Q: The target is a four-helix bundle copper-binding protein from Chitinophaga: MYDKRGIQKCAEACLASSLECDYAIAAFLKSENADKLKDCIIHLLECAAIARATVAVMSIGGQFSEKQCRLCIDVCYSCAQVCEAHMQWAQANAGACADSCRRCAQICEDVISHMVTDN

The starting binder is a nanobody, numbered sequentially along its chain: EVQLVESGGGLVQPGGSLRLSCAASGRTSSIRVVGWFRQAPGKGRELVASIIVSSGITYYPDSVEGRFTISRDNAKRMVYLQMNSLRAEDTAVYYCAAIGYRRAGQGYDYWGQGTQVTVSS

The predicted pose of the binder on its target:
């Protein structure tokens, strides 16, 4: 049995994570340490792009929802790891983004678990 | 509840190698990410390697990429950090840390006690 509220939770978490990535990118580009944050910015751009795509795909509920959600989980954990690696230059914005991405990954993982089990 | 115990630290010459181990016990099935951090005197903790348990995706900062490798052995509940081409600036206390499944996550949830790595001539 599919839980459409769970699918919506996943999409909403992806939207929130995309927004936090965008906030962090803007802050990092304005930082005096921007040169040290280039690698982090690239990962954030990728994470935001994948998260936005996941919002659309999960909202539609088509055949690619599980695959796209699994990709989003990996990208969000990767993004959180990269933000942690740059905490010394990125202050509170990297922390907030890392936390949001980890929460997103965990919510999506829970949703995927229920989708597979209920079939 | 997860417990992490590091081992394998020690004294090594520049250019040498060490392999650190992290033994996990308790509710290890809840672990989602394992990371290695280091803290040199007078500096903050920095991530030097991480691995996502489900996919095996790894991450390394530029300072150690090509020299450090994280790996895991699921059967033994072990995570390893192979450190090659060691430099004096790699001298630090190394910590194993993990992110577990939780509704409210804030950074890494579980930390080991640390193991000292000293690189000197």
């Amino acid at each position: 049995m599919y839980d459409k509220r769970g699918i919506q939770k996943c999409a909403e978490a992806c939207l929130a994570s995309s927004l936090e990535c965008d906030y962090a990118i803007a802050a990092f580009l304005k930082s005096e340490n921007a040169d040290k944050l280039k690698d982090c910015i690239i990962h954030l751009l990728e994470c935001a792009a994948i998260a936005r795509a996941t919002v659309a795909v999960m909202s539609i509920g088509g055949q690619f929802s599980e695959k796209q959600c699994r990709l989003c989980i990996d990208v969000c954990y990767s993004c959180a790891q990269v933000c942690e690696a740059h905490m010394q230059w990125a202050q509170a914005n990297a922390g907030a983004c890392a936390d949001s991405c980890r929460r997103c990954a965990q919510i999506c993982e829970d949703v995927i678990s229920h989708m597979v089990t209920d079939n | 509840e997860v417990q992490l115990v590091e081992s394998g630290g020690g004294l090594v010459q520049p250019g040498g190698s060490l392999r650190l181990s992290c033994a996990a016990s308790g509710r290890t099935s809840s672990i989602r990410v394992v990371g290695w951090f280091r803290q040199a005197p007078g500096k903050g903790r920095e991530l030097v390697a991480s691995i996502i348990v489900s996919s095996g995706i790894t991450y390394y900062p530029d300072s150690v990429e090509g020299r450090f490798t994280i790996s895991r052995d699921n059967a033994k509940r072990m995570v390893y950090l192979q450190m090659n081409s060691l430099r004096a600036e790699d001298t630090a206390v190394y910590y194993c840390a993990a992110i577990g499944y939780r509704r409210a996550g804030q950074g890494y949830d579980y930390w080991g006690q640390g193991t000292q790595v000293t690189v000197s001539s």

A: Every structure and binding effect here, however plausible, is computed rather than measured.

Q: The binder's S50, in CDR2, hydrogen-bonds to and rests against the target's Q81. Could S50P give a tighter hold?

A: No, a looser hold is predicted, with no reliable placement on the target. Proline lacks serine's hydroxyl and may distort the backbone.

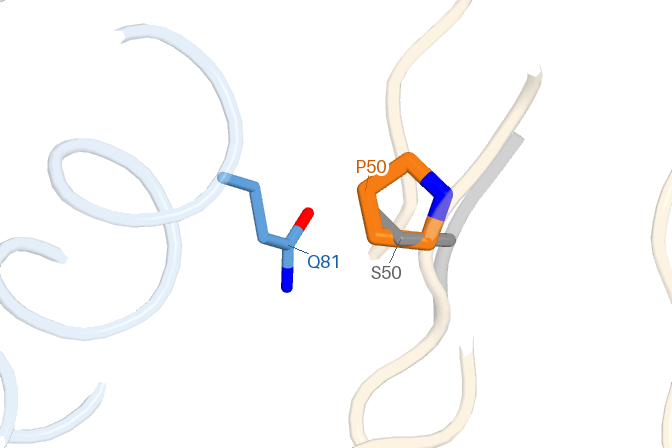
S50P overlaid on the earlier pose near Q81, with the old side chain gray, the new one orange and target residues blue. Throughout, dashed lines are the polar contacts of just the one model drawn; the description keeps to bonds found in a majority of the models.

Q: R32, in CDR1, lies against the target's Y77 and E109, forming a salt bridge with the latter. How does R32K affect the favorability of binding?

A: It goes down in the prediction, and the pose is uncertain. Lysine keeps the charge, but perhaps lacks the necessary reach.

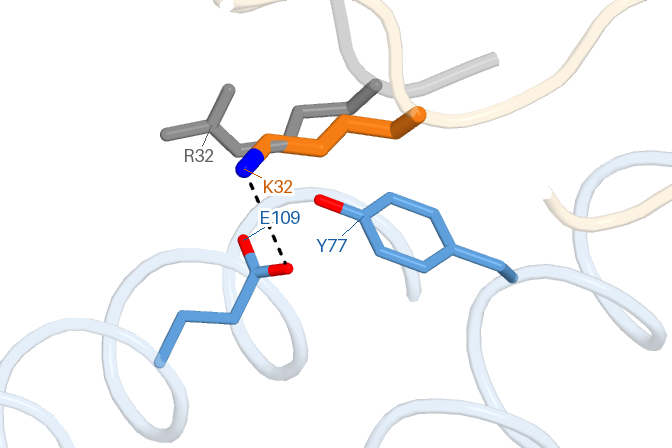
R32K beside the target's Y77 and E109.

Q: Is S50K, replacing the serine that bonds to the target's Q81, going to bind worse?

A: Yes, worse, by prediction. No dependable pose emerges, possibly because lysine is too long for the site.

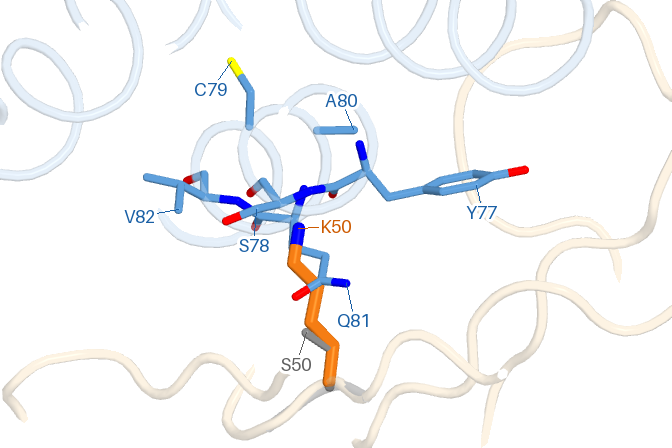
S50K overlaid on the earlier pose, with target residues Y77 through V82.

Q: G100, in CDR3, makes a backbone hydrogen bond to the target's Q106. Is G100S bad news for binding?

A: No, it is predicted to be good news, and this variant becomes the running best. S100 makes no consistent contact, but the backbone of the binder's Y101 now bonds to Q106, and framework residues F37 and L47 gain contact with the target's E84. Serine may favor a better-fitting loop shape.

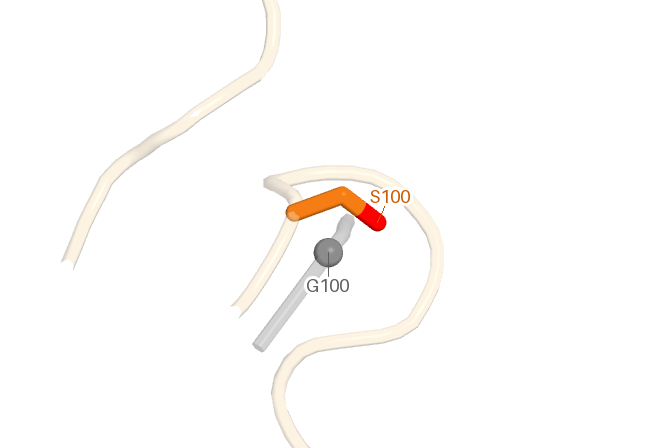
G100S, with no target residue close enough to show.

Q: S54, in CDR2, hydrogen-bonds to the target's D74. Does adding S54R enhance binding?

A: Yes, it enhances predicted binding and joins G100S in the running best. The arginine sits near the target's R70, another positive charge, so the contacts in this model do not explain the gain.

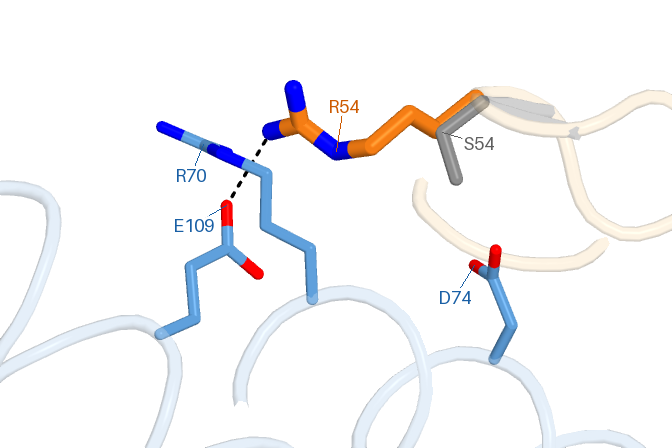
S54R with the target's R70, D74 and E109.

Q: On this background, R32 still touches the target's Y77 and pairs with E109. Could R32K tighten the hold here?

A: No, the modelled hold is far looser, again without a trustworthy pose. Charge alone seems insufficient; arginine's broad, flat tip may matter too.

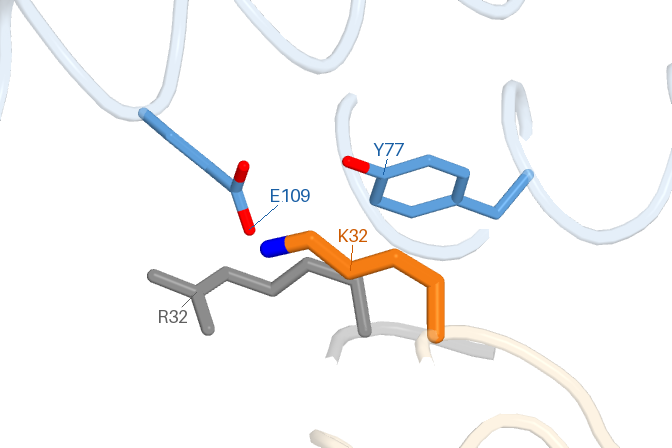
R32K near the target's Y77 and E109.

Q: Y59, in CDR2, covers the target's V82 and A85. What does Y59W do to the favorability of binding?

A: It drops sharply in the prediction, and the binder's position is unclear. The larger ring may fit this patch poorly.

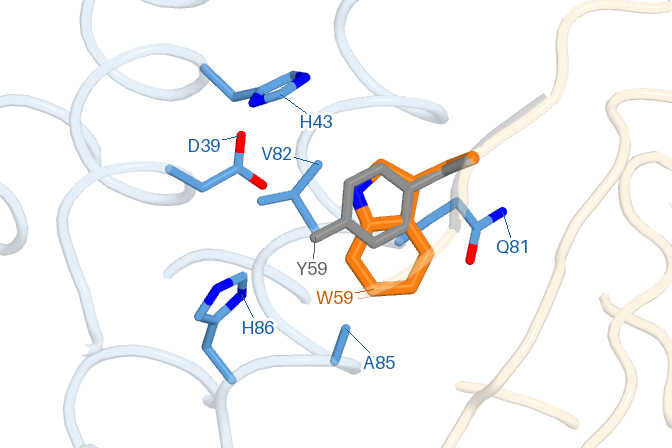
Y59W overlaid on the earlier pose, with target residues including V82 and A85.

Q: G105, in CDR3, only grazes the target's D99, R102 and R103. Will G105A bind worse?

A: No, it is predicted to bind better, and is carried forward in the running best. A105 settles against R103, although the binder's L47 loses contact with the target's A85. The methyl group probably adds packing and may steady the loop.

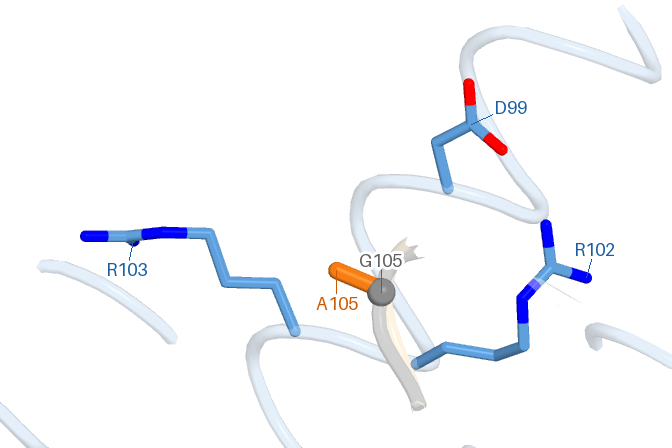
G105A with the target's D99, R102 and R103.

Q: S55, in CDR2, just brushes the target's D74. Is S55D bad news?

A: Yes, very bad news for predicted binding, with no convincing pose. A negative charge beside D74 is likely to be repelled.

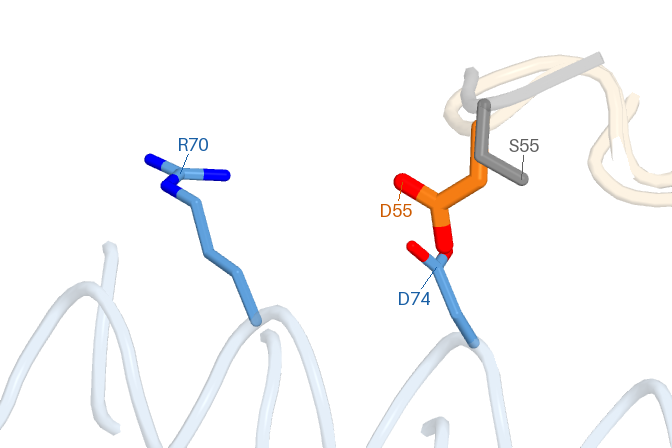
S55D overlaid on the earlier pose, near the target's R70 and D74.

Q: Does Y59A, removing the ring over the target's V82 and A85, enhance binding?

A: No, it greatly reduces computed binding and leaves the pose in doubt. Alanine is probably too small to cover that nonpolar patch.

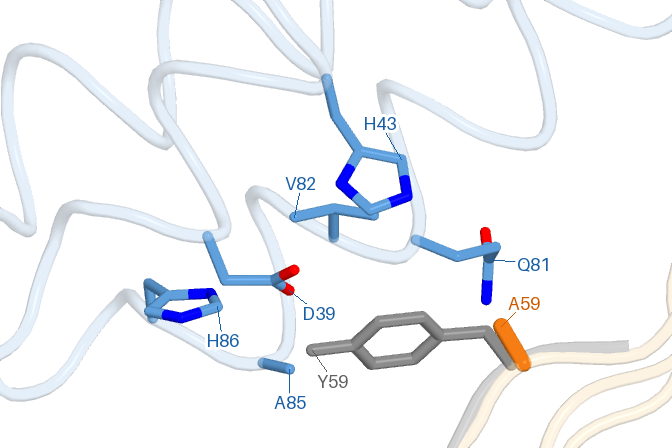
Y59A overlaid on the earlier pose, with target residues including V82 and A85.

Q: V33, in CDR1, nestles against the target's Y77 and Q81. Could V33T tighten the hold?

A: No, a much looser hold is expected, and no reliable pose is found. Threonine is about valine's size, so its hydroxyl may be unwelcome against Y77's ring.

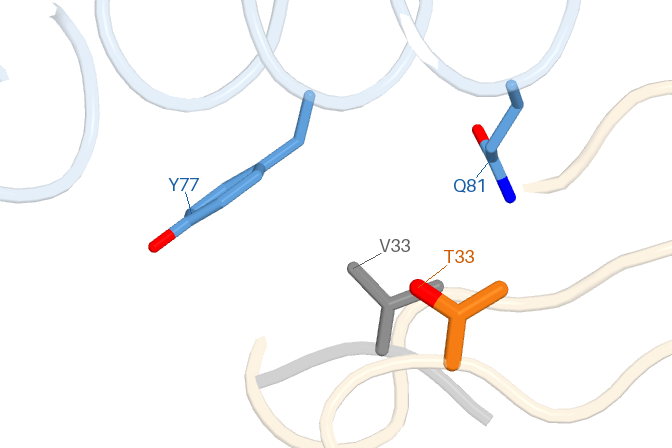
V33T beside the target's Y77 and Q81.

Q: G107, in CDR3, makes only glancing contact with the target's R102. How does G107R affect the favorability of binding?

A: It falls steeply in the model. R107 also merely skims the target's R102. The binder's Y101 loses its backbone bond to Q106, while its A104 loses contact with Y77 and a backbone bond to the target's R102. The bulky side chain seems to disturb the loop.

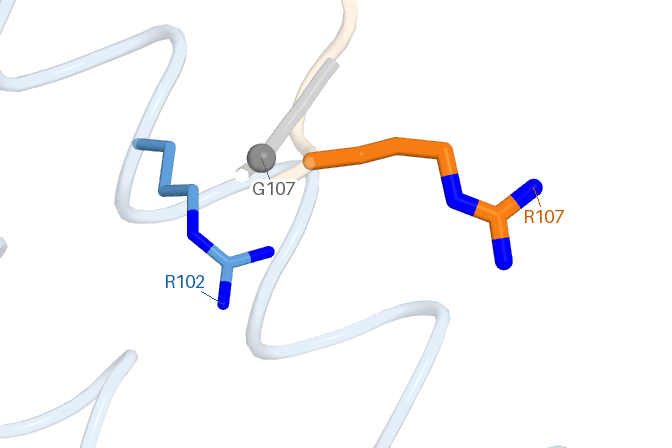
G107R near the target's R102.

Q: Is V33L, enlarging the valine against the target's Y77 and Q81, going to bind worse?

A: Yes, it is predicted to bind worse. Leucine touches both residues, so the contacts offer no explanation, though its shape may fit less well.

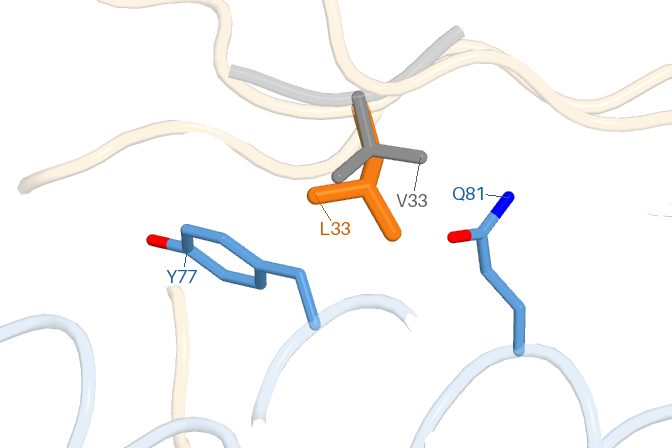
V33L with the target's Y77 and Q81.

Q: Y101, in CDR3, lies against the target's Q106 and E109, hydrogen-bonds to D110, and bonds to Q106 through its backbone. Is Y101D bad news?

A: Yes, the predicted loss is large. D101 keeps no lasting contact, the binder's A104 loses its bond to the target's R102, and A105 leaves R103. Removing the ring and putting an acid near E109 and D110 probably both hurt.

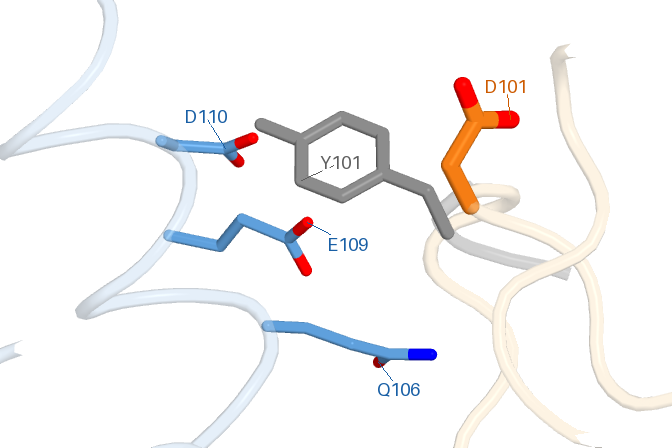
Y101D with the target's Q106, E109 and D110.

Q: In the running best, S50 rests against the target's Q81 without a hydrogen bond. Does S50H enhance binding?

A: No, predicted binding is much reduced, and the placement is uncertain. Taken with proline and lysine, this suggests a site with little tolerance for anything bulkier than serine.

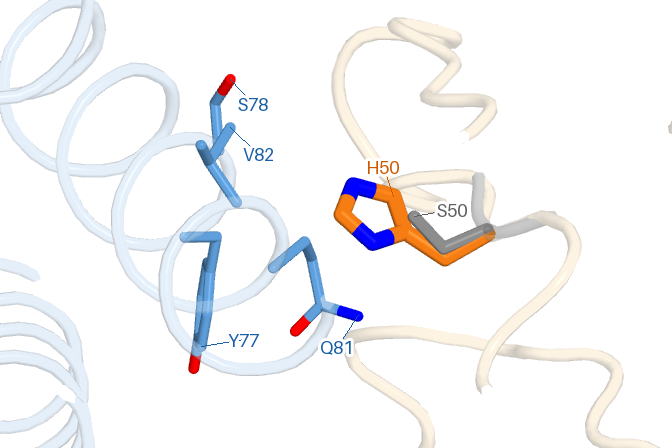
S50H overlaid on the earlier pose, with the target's Y77, S78, Q81 and V82.

Q: Could G107W, replacing the glycine that grazes the target's R102, give a tighter hold?

A: No, the computed hold is far looser. W107 touches the target's A80, E84 and R102, and makes a backbone bond to that arginine. But the binder's L47 leaves E84, and A104 loses Y77 and its own bond to R102. Both substitutions at 107 cost A104 these contacts, suggesting that the loop needs glycine's small size or flexibility.

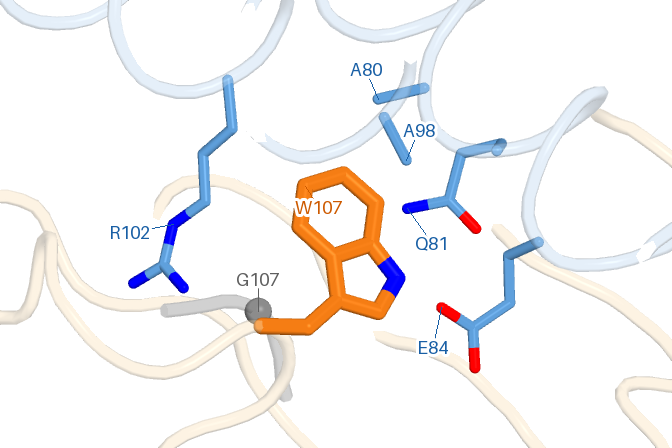
G107W with target residues including A80, E84 and R102.

Q: With G105A now present, Y59 still covers the target's V82 and A85. How does Y59W affect the favorability of binding here?

A: It goes down in the prediction. W59 keeps both contacts and adds a hydrogen bond to the target's D39, but the binder's L47 loses E84 and its I57 loses D74. The bigger ring may shift the binder at its neighbors' expense.

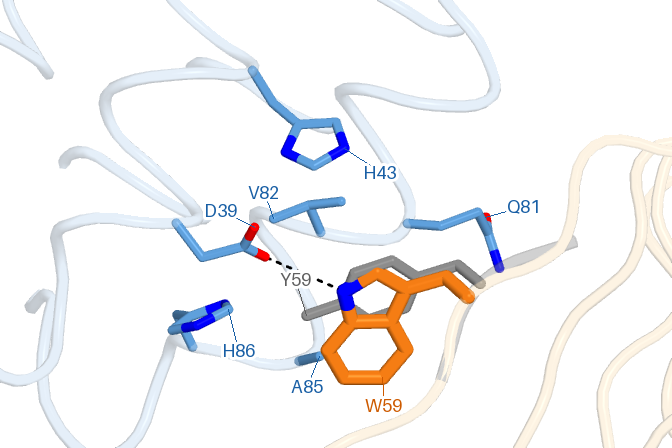
Y59W with target residues including D39, V82 and A85.

Q: Will V33I, adding one carbon to the valine against the target's Y77 and Q81, bind worse?

A: Yes, far worse, according to the model. I33 keeps Y77 but loses Q81. Elsewhere, the binder's L47 gains contact with A85, and its S50 and Y59 gain hydrogen bonds to Q81 and D39. However, its I52, A104 and Y108 lose packing against D74, Y77 and Q81, respectively. With threonine and leucine also faring worse, the site appears to need both valine's shape and its nonpolar character.

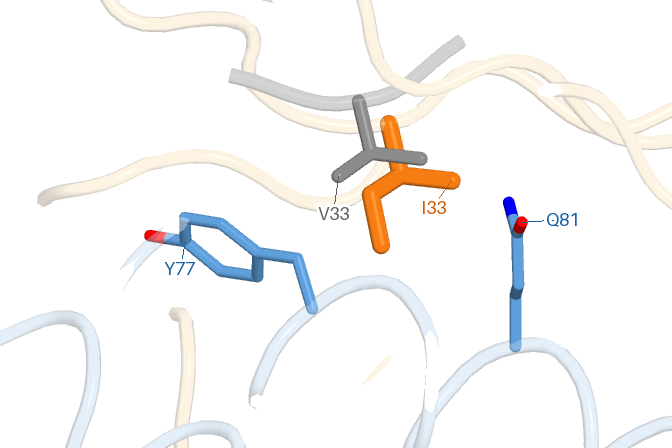
V33I beside the target's Y77 and Q81.

Q: Which design is best overall?

A: The one combining G100S, S54R and G105A. It is predicted to bind far better than the start, with moderate confidence in the interface. In this model the binder's R54 forms a salt bridge with the target's D74 and, despite the like charge, packs against R70 and bonds to its backbone, which may account for that substitution's benefit.

Its sequence is: EVQLVESGGGLVQPGGSLRLSCAASGRTSSIRVVGWFRQAPGKGRELVASIIVRSGITYYPDSVEGRFTISRDNAKRMVYLQMNSLRAEDTAVYYCAAISYRRAAQGYDYWGQGTQVTVSS

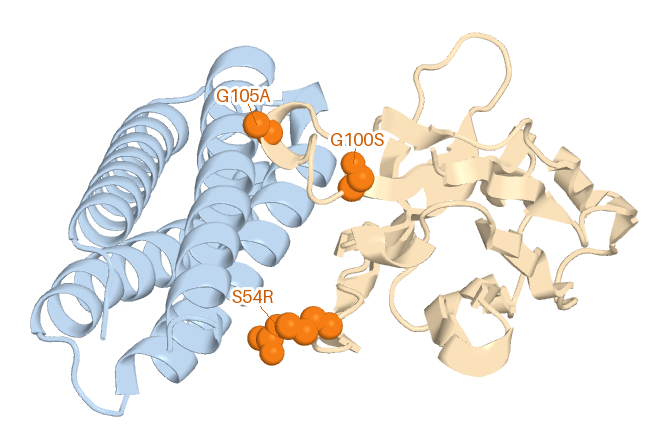
The final complex, with the target pale blue, the binder pale orange and the changed side chains as orange spheres.

Q: What does this target want from a binder?

A: The predictions favor a close fit against the target's helices around Y77 and Q81, with valine at binder position 33 and a small serine at 50. They favor arginine at 32 to pair with the target's E109, and at 54 to reach D74. Tyrosine is preferred at 59, over the target's V82 and A85, and at 101, against Q106, E109 and D110. The binder's F37, L47, I52, I57, A104 and Y108 add packing, though none is varied here.

In CDR3, the predictions favor small residues: serine at 100, alanine at 105 and glycine at 107. They disfavor acids facing the target's acidic patches, bulk at 50 or 107, and even conservative swaps at 32, 33 and 59. As tryptophan at 59 and 107 shows, a new contact can accompany weaker predicted binding when established ones are lost.